# Substitutions in a nanobody against DNA polymerase V

The site on DNA polymerase V from an unclassified Loktanella mixes two kinds of chemistry. Its strands present aromatic rings and valines, while the adjoining loops carry several acidic side chains, an arginine and a glycine. A binder has to cover the nonpolar surface without leaving nearby charges and backbone groups stripped of both water and partners.

Target sequence: MPVYQIDAPVLGEGHVVTLPILRASAGFPSPAGDDLEDEIDPIAWVVRHPASTFWWRVEGDCLWDVGIRDGDIIAVDRAGKRRLGRAVLAVVEGAVTAKILRKRDGKYFLAPANSREPFPDIELTEDSEIWGVIAGIVRRYDLA

Starting nanobody: EVQLVESGGGLVQAGGSLRLSCVASGINIENDWIAWYRQPPGNERDWVATIKEDKTFYADSVKGRFTVSRDNAKNTLYLQMNSLEPEDTATYYCWDLDNQIWGQGTLVTVSS

The predicted pose of the binder on its target:
């Protein structure tokens, strides 16, 4: 089972990238174009709650099926609601891991999401803690 | 400035003991998840031990030999390492999960 080793977050170094948002309704034009001329900072778009959100580096591929890859930088919201089916960052037996929150037979589990290779489920115990909810990812490809 | 500073590393014979310290400044670590990691030469960092309040957790490779503890009055984390083996040779780092801060590391060399 891959164990995530996550470095300190990269905070306050976000880059502003302006993306126009085009909206279409069922035959209704957008008034004044406010939404059409909104600028989106991609980092701020991913981070809904800056004060409770921290960035982590992913090691391993246990969440491959939900689009998270080795080397990704993930945004983890400590105040995020712990909903079933969401990807979470948890401390289990003192070690940090990222998994999917599931419930089975009245008990909570942390499950992998990788159809390409098996990883075990981990039952949550009183010695476990869900540290936060994964809100998004940033991935850089090597273009050189 | 917020930082973690490790100390107590050095050269020790196999079978010996060392006590590492990690002093926190600029933050209070009393209620944080704090861990020791180690990086053997030429290898990736490996988890060693973690403490949260009264609870401690250890990697299988160090159980029974290493003890993590915390002195909240001194804002300091300790790692007592007993029955040291050459395979324990590494740079040891402390890490505050909740504040996302690593220390600079302290080198432990265990000679046979």
């Amino acid at each position: 089972m891959p164990v995530y080793q996550i470095d300190a977050p990269v905070l306050g170094e976000g880059h502003v990238v302006t993306l126009p948002i085009l909206r279409a309704s069922a035959g209704f034009p957008s008034p004044a174009g406010d939404d059409l001329e909104d600028e989106i900072d991609p980092i701020a778009w991913v981070v809904r709650h800056p004060a409770s959100t921290f960035w982590w580096r992913v090691e391993g591929d246990c969440l491959w099926d939900v689009g998270i890859r080795d080397g990704d930088i993930i945004a983890v919201d400590r105040a995020g609601k712990r909903r079933l089916g969401r990807a979470v960052l948890a401390v289990v037996e003192g070690a940090v891991t990222a998994k999917i929150l599931r419930k089975r037979d009245g008990k909570y589990f942390l499950a992998p999401a990788n159809s390409r290779e098996p990883f075990p489920d981990i039952e949550l115990t009183e010695d476990s803690e869900i540290w936060g909810v994964i809100a998004g990812i940033v991935r850089r490809y090597d273009l050189a | 400035e917020v930082q973690l500073v490790e100390s107590g590393g050095g050269l020790v014979q196999a079978g010996g003991s060392l006590r590492l310290s990690c002093v926190a400044s600029g933050i209070n670590i009393e209620n944080d998840w704090i861990a020791w990691y180690r990086q053997p030469p030429g290898n990736e960092r490996d988890w060693v031990a973690t403490i949260k309040e009264d609870k401690t957790f250890y990697a299988d490779s160090v159980k029974g030999r290493f003890t993590v503890s915390r002195d909240n009055a001194k804002n300091t984390l300790y790692l007592q390492m007993n029955s040291l083996e050459p395979e324990d040779t590494a740079t040891y780092y402390c890490w505050d999960l909740d504040n996302q801060i690593w220390g600079q590391g302290t080198l432990v060399t265990v000679s046979s």

All structures and binding effects here are computed rather than measured, so they may be mistaken. Residues are numbered sequentially along each chain, not by an antibody scheme. Each design is built on and compared with the template, the best design up to that point.

At the start, the binder's W33 in CDR1 and T50, K55 and F57 in CDR2 meet the target's V91, E93, G94, D127 and E129. In CDR3, W95, L97 and Q100 surround target W56, and D98 pairs with target R78.

## F to P at position 57

Replacing F with P at position 57, in CDR2, gives a large predicted loss. The phenylalanine lies against the target's E93, G94 and D127, whereas the proline design has no reliable binding geometry. Proline offers little surface and restricts the backbone, and either could matter.

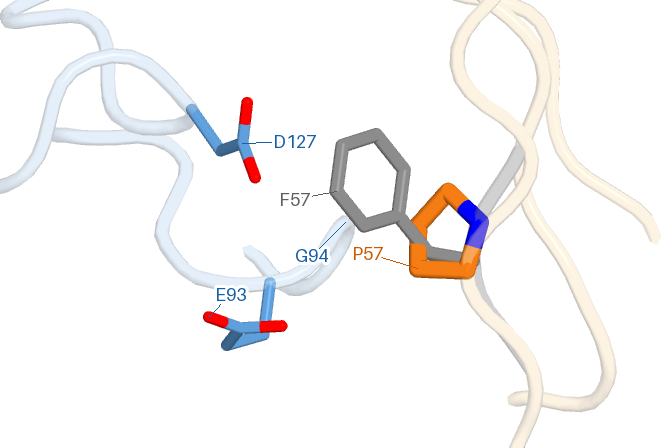
F to P at position 57, overlaid on the template's pose near target E93, G94 and D127, with the old side chain gray, the new one orange and target residues blue. Only one of the repeated predictions is pictured each time, with dashes for its possible hydrogen bonds; some don't hold up in repeat predictions, and the text doesn't count them.

## F to R at position 57

With F changed to R at position 57, the nanobody is predicted to bind much more weakly. Arginine might seem a natural partner for target E93 and D127, but no convincing complex emerges. Opposite charge apparently cannot replace a ring resting over target G94, where the lack of a side chain leaves the backbone accessible.

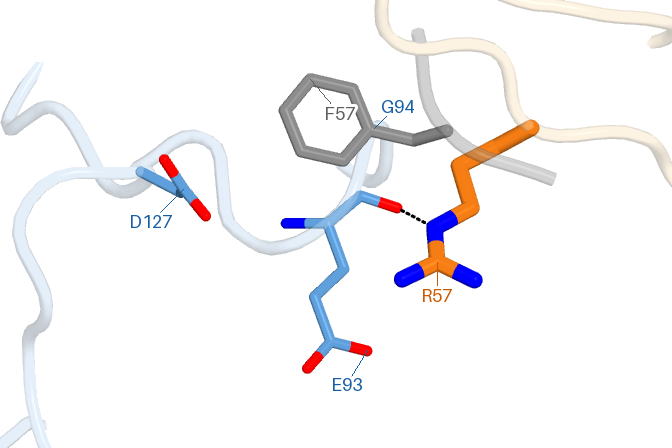
F to R at position 57, beside target E93, G94 and D127.

## D to S at position 98 and Q to Y at position 100

Two CDR3 substitutions, D to S at position 98 and Q to Y at position 100, are together predicted to stabilize the complex. D98 has a salt bridge to target R78 and a hydrogen bond to target W131; S98 instead bonds to R78 through its own backbone. Q100 touches only target W56, while Y100 packs against both F54 and W56 and hydrogen-bonds to the backbone of target W55.

Elsewhere, binder W47 gains a hydrogen bond to the backbone of target G94, and binder K55 loses one to that of target E126. A ring with a polar tip plausibly suits this aromatic patch, though neither substitution can be credited alone. This design becomes the template.

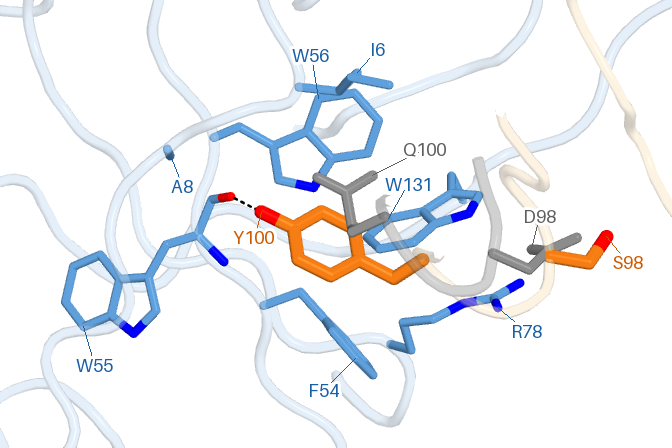
D to S at position 98 and Q to Y at position 100, with target F54, W55, W56, R78 and W131.

## F to Q at position 57 and W to Y at position 95

Changing F to Q at position 57 and W to Y at position 95 is predicted to be very harmful. In the template, F57 covers target E93 and G94, and W95 in CDR3 leans on target W56. The new design cannot be placed with confidence. One ring disappears and another shrinks, and their effects cannot be separated.

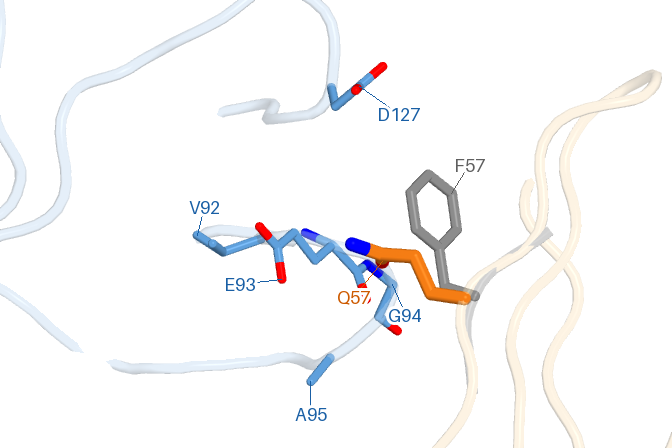
F to Q at position 57, overlaid on the template's pose near target E93, G94 and D127.

## W to K at position 33 and T to L at position 50

A large predicted loss follows from W to K at position 33 with T to L at position 50. W33 packs on target V91 and hydrogen-bonds to E129, while T50 sits against target G94 and bonds to its backbone. No dependable pose remains. Lysine lacks the indole's flat face and leucine lacks threonine's hydroxyl, so either could be responsible.

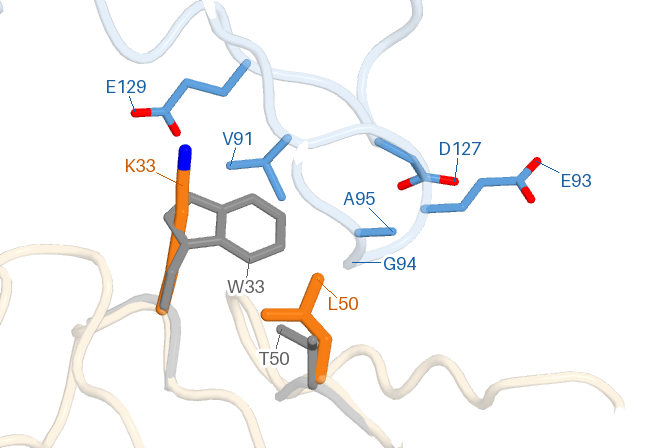
W to K at position 33 and T to L at position 50, overlaid on the template's pose near target V91, G94 and E129.

## W to L at position 33 and Y to Q at position 100

The design with W to L at position 33 and Y to Q at position 100 is predicted to bind more weakly. L33 still touches target V91 but cannot keep tryptophan's hydrogen bond to E129. Q100 bonds to target Q5 and contacts F54 and W131, giving up tyrosine's hold on W56 and the W55 backbone.

Binder L97 and S98 also lose contacts, and binder D46 approaches the like-charged target E59. A new salt bridge from binder K52 to target E129 and a bond from binder W102 to the target Q5 backbone apparently do not compensate.

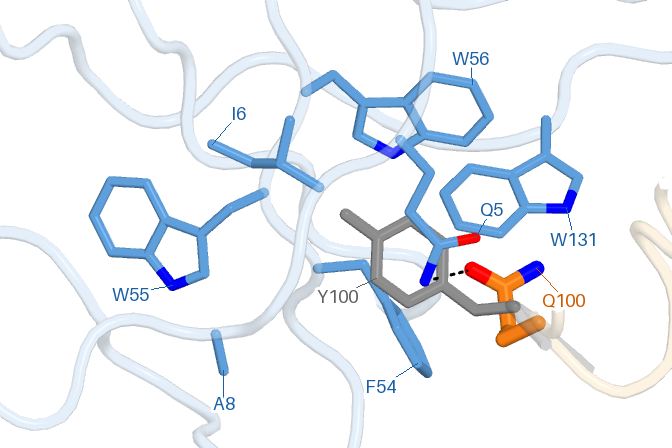
Y to Q at position 100, among target Q5, F54, W55, W56 and W131.

## T to K at position 50 and Y to F at position 100

Combining T to K at position 50 with Y to F at position 100 is predicted to destabilize the complex severely. Both old side chains have a hydroxyl, and both residues bond to target backbone, T50 at G94 and Y100 at W55. The variant finds no credible pose. Losing either hydroxyl could explain this, as could crowding by the long lysine.

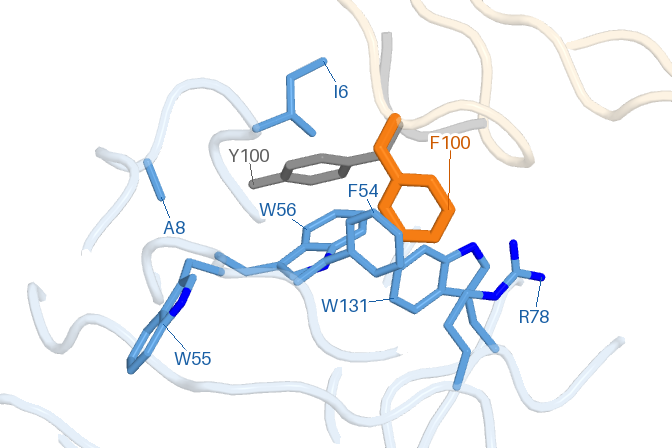
Y to F at position 100, overlaid on the template's pose near target F54, W55 and W56.

## F to T at position 57 and S to K at position 98

For F to T at position 57 with S to K at position 98, the predicted loss is large, and the binding mode is unresolved. Threonine probably cannot cover target E93 and G94 as the ring does. Lysine also brings positive charge to a position whose backbone bonds to target R78, which may add repulsion.

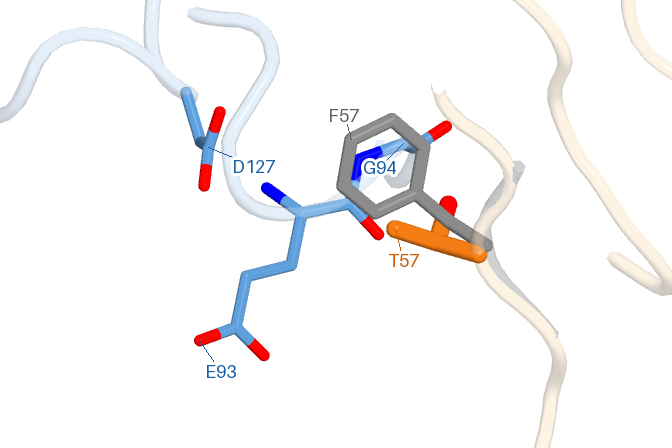
F to T at position 57, overlaid on the template's pose near target E93, G94 and D127.

## F to W at position 57

Substituting F to W at position 57 brings a predicted gain. The template's phenylalanine contacts target E93 and G94; tryptophan keeps both and also reaches D127. Since this is the only substitution, the gain belongs to it, probably because the broader ring covers more of these loops. W57 is carried into the new template.

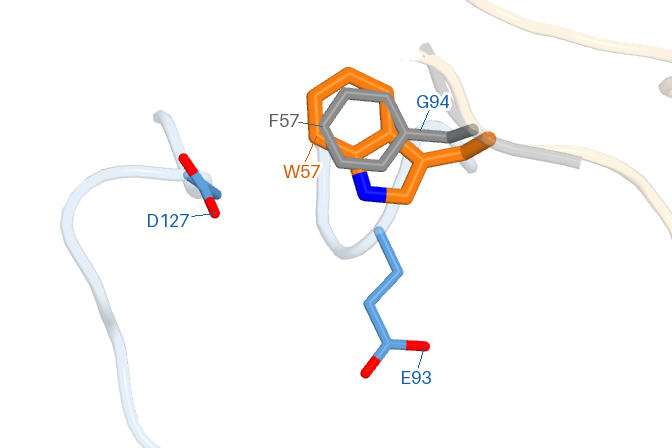
F to W at position 57, against target E93, G94 and D127.

## W to V at position 57 and W to A at position 95

Exchanging W for V at position 57 and W for A at position 95 is predicted to weaken binding greatly. W57 spans target E93, G94 and D127, and W95 in this template rests on target Q5. With both indoles gone, no trustworthy complex forms, plausibly because too much packing surface is removed.

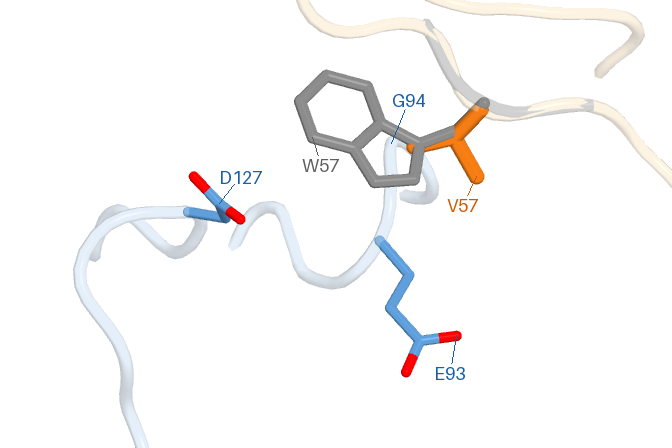
W to V at position 57, overlaid on the template's pose near target E93, G94 and D127.

## W to T at position 95

On its own, W to T at position 95 is predicted to be very harmful. The tryptophan's only steady target partner is Q5, yet the threonine design has no well-defined pose. That contact hardly explains so large an effect; the surrounding CDR3 packing may be disturbed.

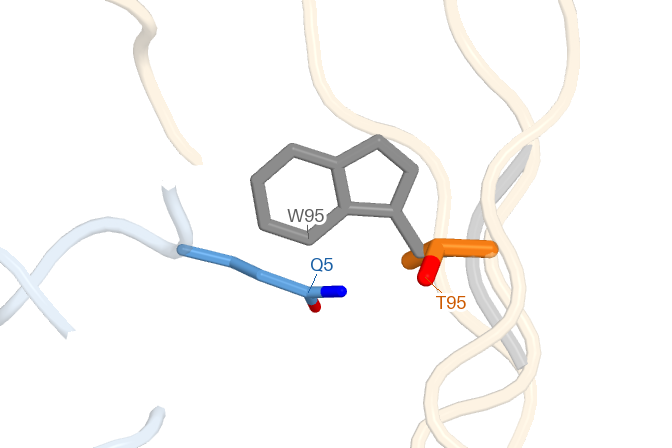
W to T at position 95, overlaid on the template's pose near target Q5.

## T to L at position 50 and Y to V at position 100

The pair T to L at position 50 and Y to V at position 100 is predicted to destabilize the complex strongly. Y100 now packs on target F54, W56 and W131 and bonds to the backbones of I6 and W55, while T50 bonds to target G94. Neither replacement side chain can form hydrogen bonds, and valine is much shorter than tyrosine, which may be why the pose is uncertain.

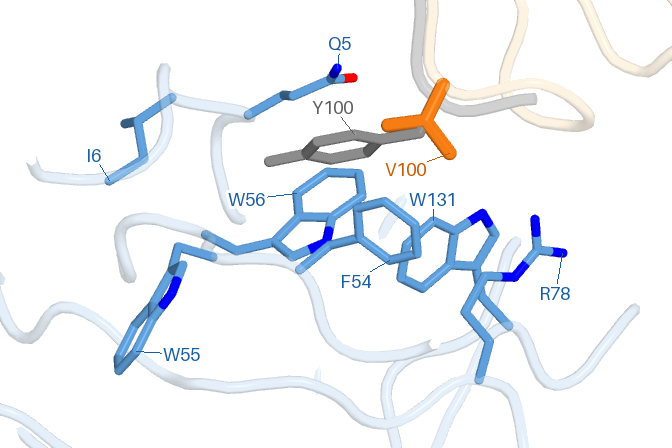
Y to V at position 100, overlaid on the template's pose near target I6, F54, W55, W56 and W131.

## W to T at position 95 and L to I at position 97

With W to T at position 95 and L to I at position 97, the nanobody is predicted to bind more tightly. T95 contacts target Q5 as tryptophan does. I97, like leucine, packs on target V96 and bonds through its backbone to W131. The new contacts arise in the framework: binder E44 hydrogen-bonds to target Y4 and binder R45 packs against it, although binder D46 comes near the acidic target E59.

T95 alone gives a large predicted loss on the same template, so its effect depends on position 97. Beta-branched isoleucine may shape CDR3 differently, but the local contacts do not reveal a mechanism. Both substitutions enter the template.

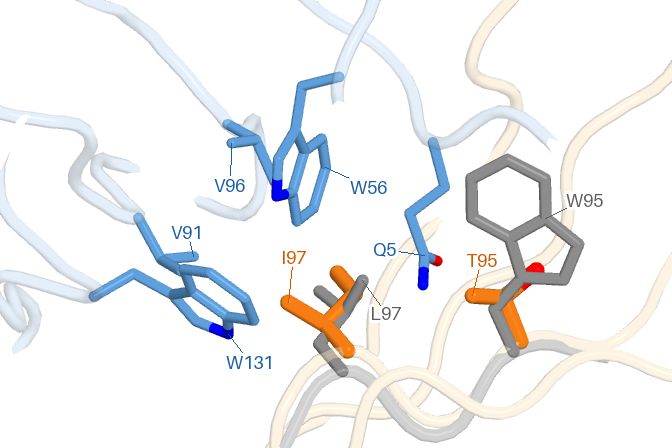
W to T at position 95 and L to I at position 97, with target Q5, W56, V96 and W131.

## W to R at position 33 and W to V at position 57

Changing W to R at position 33 and W to V at position 57 produces a large predicted loss. Between them, the two indoles cover target V91, E93, G94, D127 and E129, and without them the nanobody has no clear placement. Whatever attraction arginine has for the acidic residues seems insufficient to offset the combined loss of packing.

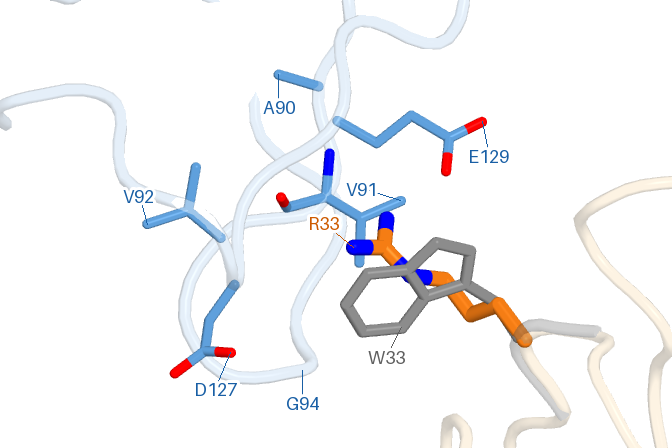
W to R at position 33, overlaid on the template's pose near target V91, D127 and E129.

## N to D at position 99

The single CDR3 substitution N to D at position 99 is predicted to weaken binding sharply. N99 has no lasting contact with the target, yet the aspartate design yields no reliable complex. The contacts do not explain this. Added charge beside binder S98 and Y100 might alter the loop's shape.

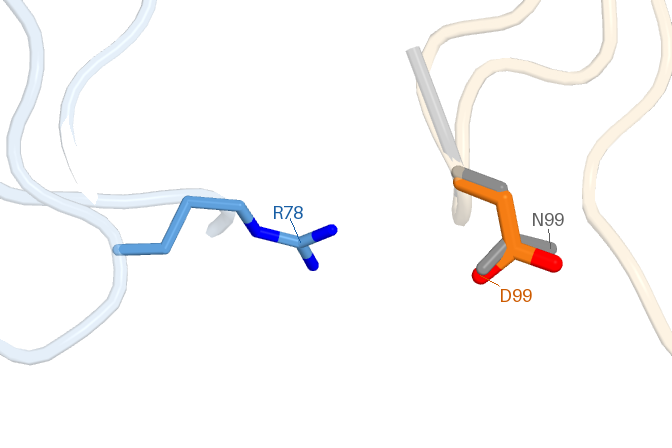
N to D at position 99, overlaid on the template's pose near target R78.

## K to H at position 55 and W to Y at position 57

In CDR2, K to H at position 55 with W to Y at position 57 is predicted to be very harmful, leaving the pose undetermined. K55 forms a salt bridge with target D127, which the shorter, mostly neutral histidine is unlikely to preserve. Tyrosine keeps a ring for target E93 and G94 but is smaller than tryptophan. The pairing leaves open whether tyrosine alone would be tolerated.

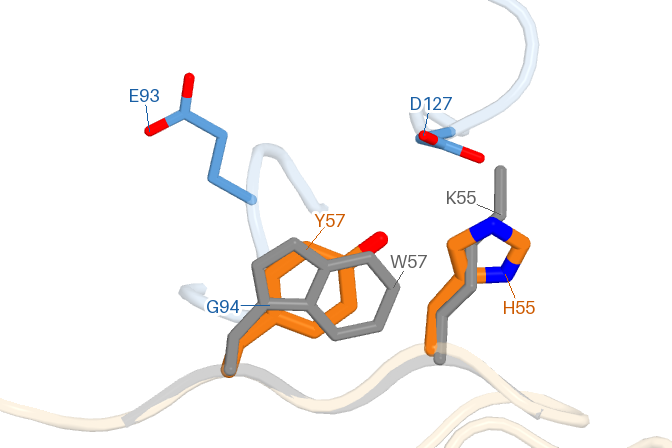
K to H at position 55 and W to Y at position 57, overlaid on the template's pose near target E93, G94 and D127.

## I to F at position 97

Replacing I with F at position 97 results in a predicted loss. Phenylalanine retains the contact with target V96 and the backbone bond to W131, and even adds packing on W56. However, binder E44 and R45 release target Y4, and binder W102 loses its hydrogen bond to target D7. The bulkier ring may shift the nanobody, gaining locally at the expense of more distant contacts.

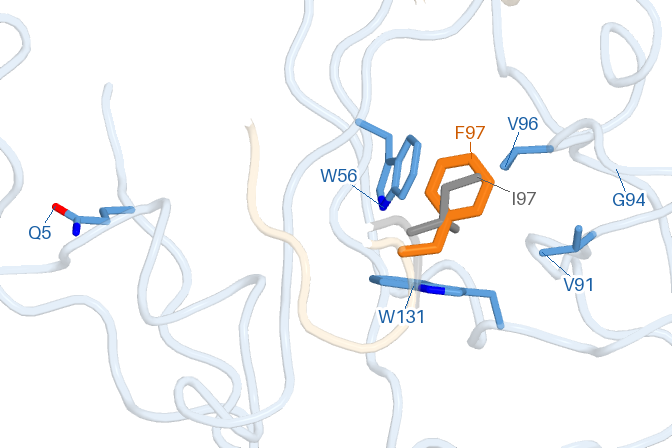
I to F at position 97, beside target W56, V96 and W131.

## N to K at position 99 and Y to E at position 100

Introducing N to K at position 99 and Y to E at position 100 is predicted to destabilize the complex greatly. N99 has no steady partner, but Y100 sits among target Q5, F54, W55, W56 and W131, with bonds to the I6 and W55 backbones. No convincing pose survives. A carboxylate is probably a poor match for this aromatic patch, though the lysine may also contribute.

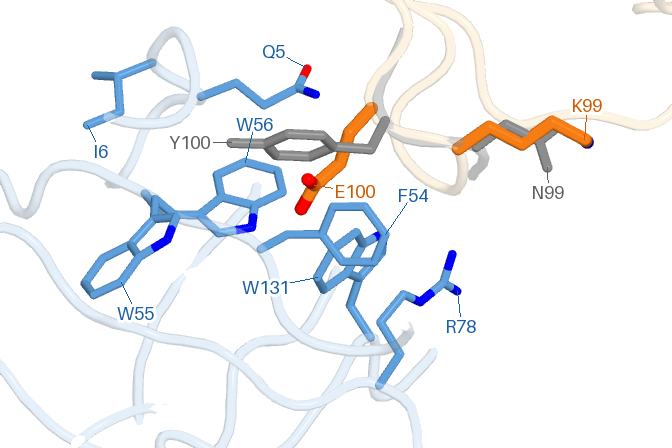
N to K at position 99 and Y to E at position 100, overlaid on the template's pose near target F54, W55, W56 and W131.

## The best design and what the target favors

The best design carries W57, T95, I97, S98 and Y100. It is predicted to bind much more tightly than the starting nanobody, with moderate confidence in the modelled interface.

Its sequence: EVQLVESGGGLVQAGGSLRLSCVASGINIENDWIAWYRQPPGNERDWVATIKEDKTWYADSVKGRFTVSRDNAKNTLYLQMNSLEPEDTATYYCTDISNYIWGQGTLVTVSS

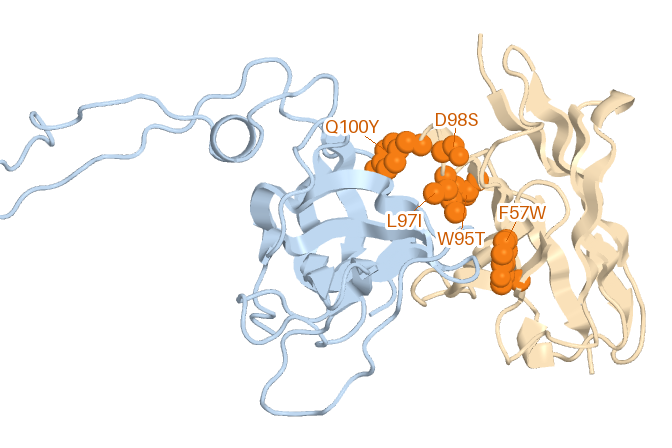
The whole final complex, with the target pale blue, the binder pale orange and side chains that differ from the start shown as orange spheres.

Around the target's G94 loop, the predictions favor broad rings with well-placed polar partners. Tryptophan is the best residue tried at binder position 57, covering target E93, G94 and D127. Beside it, binder W33 packs on target V91 and bonds to E129, T50 bonds to the G94 backbone, and K55 pairs with D127. Those three are only ever replaced in pairs of substitutions, so their individual importance is less certain.

At the target's aromatic patch, the predictions favor tyrosine at binder position 100, which both packs among F54, W56 and W131 and bonds to backbone. It is accompanied by serine at 98, isoleucine at 97 against target V96, and threonine at 95, which is favored only together with that isoleucine. Framework residues E44, R45 and W102 extend the interface along target Y4 to D7.

The predictions argue against trading these rings for small or charged side chains, even beside acidic target residues, and against enlarging position 97 to phenylalanine. They also favor keeping N99 over a charged replacement, although it makes no steady contact with the target.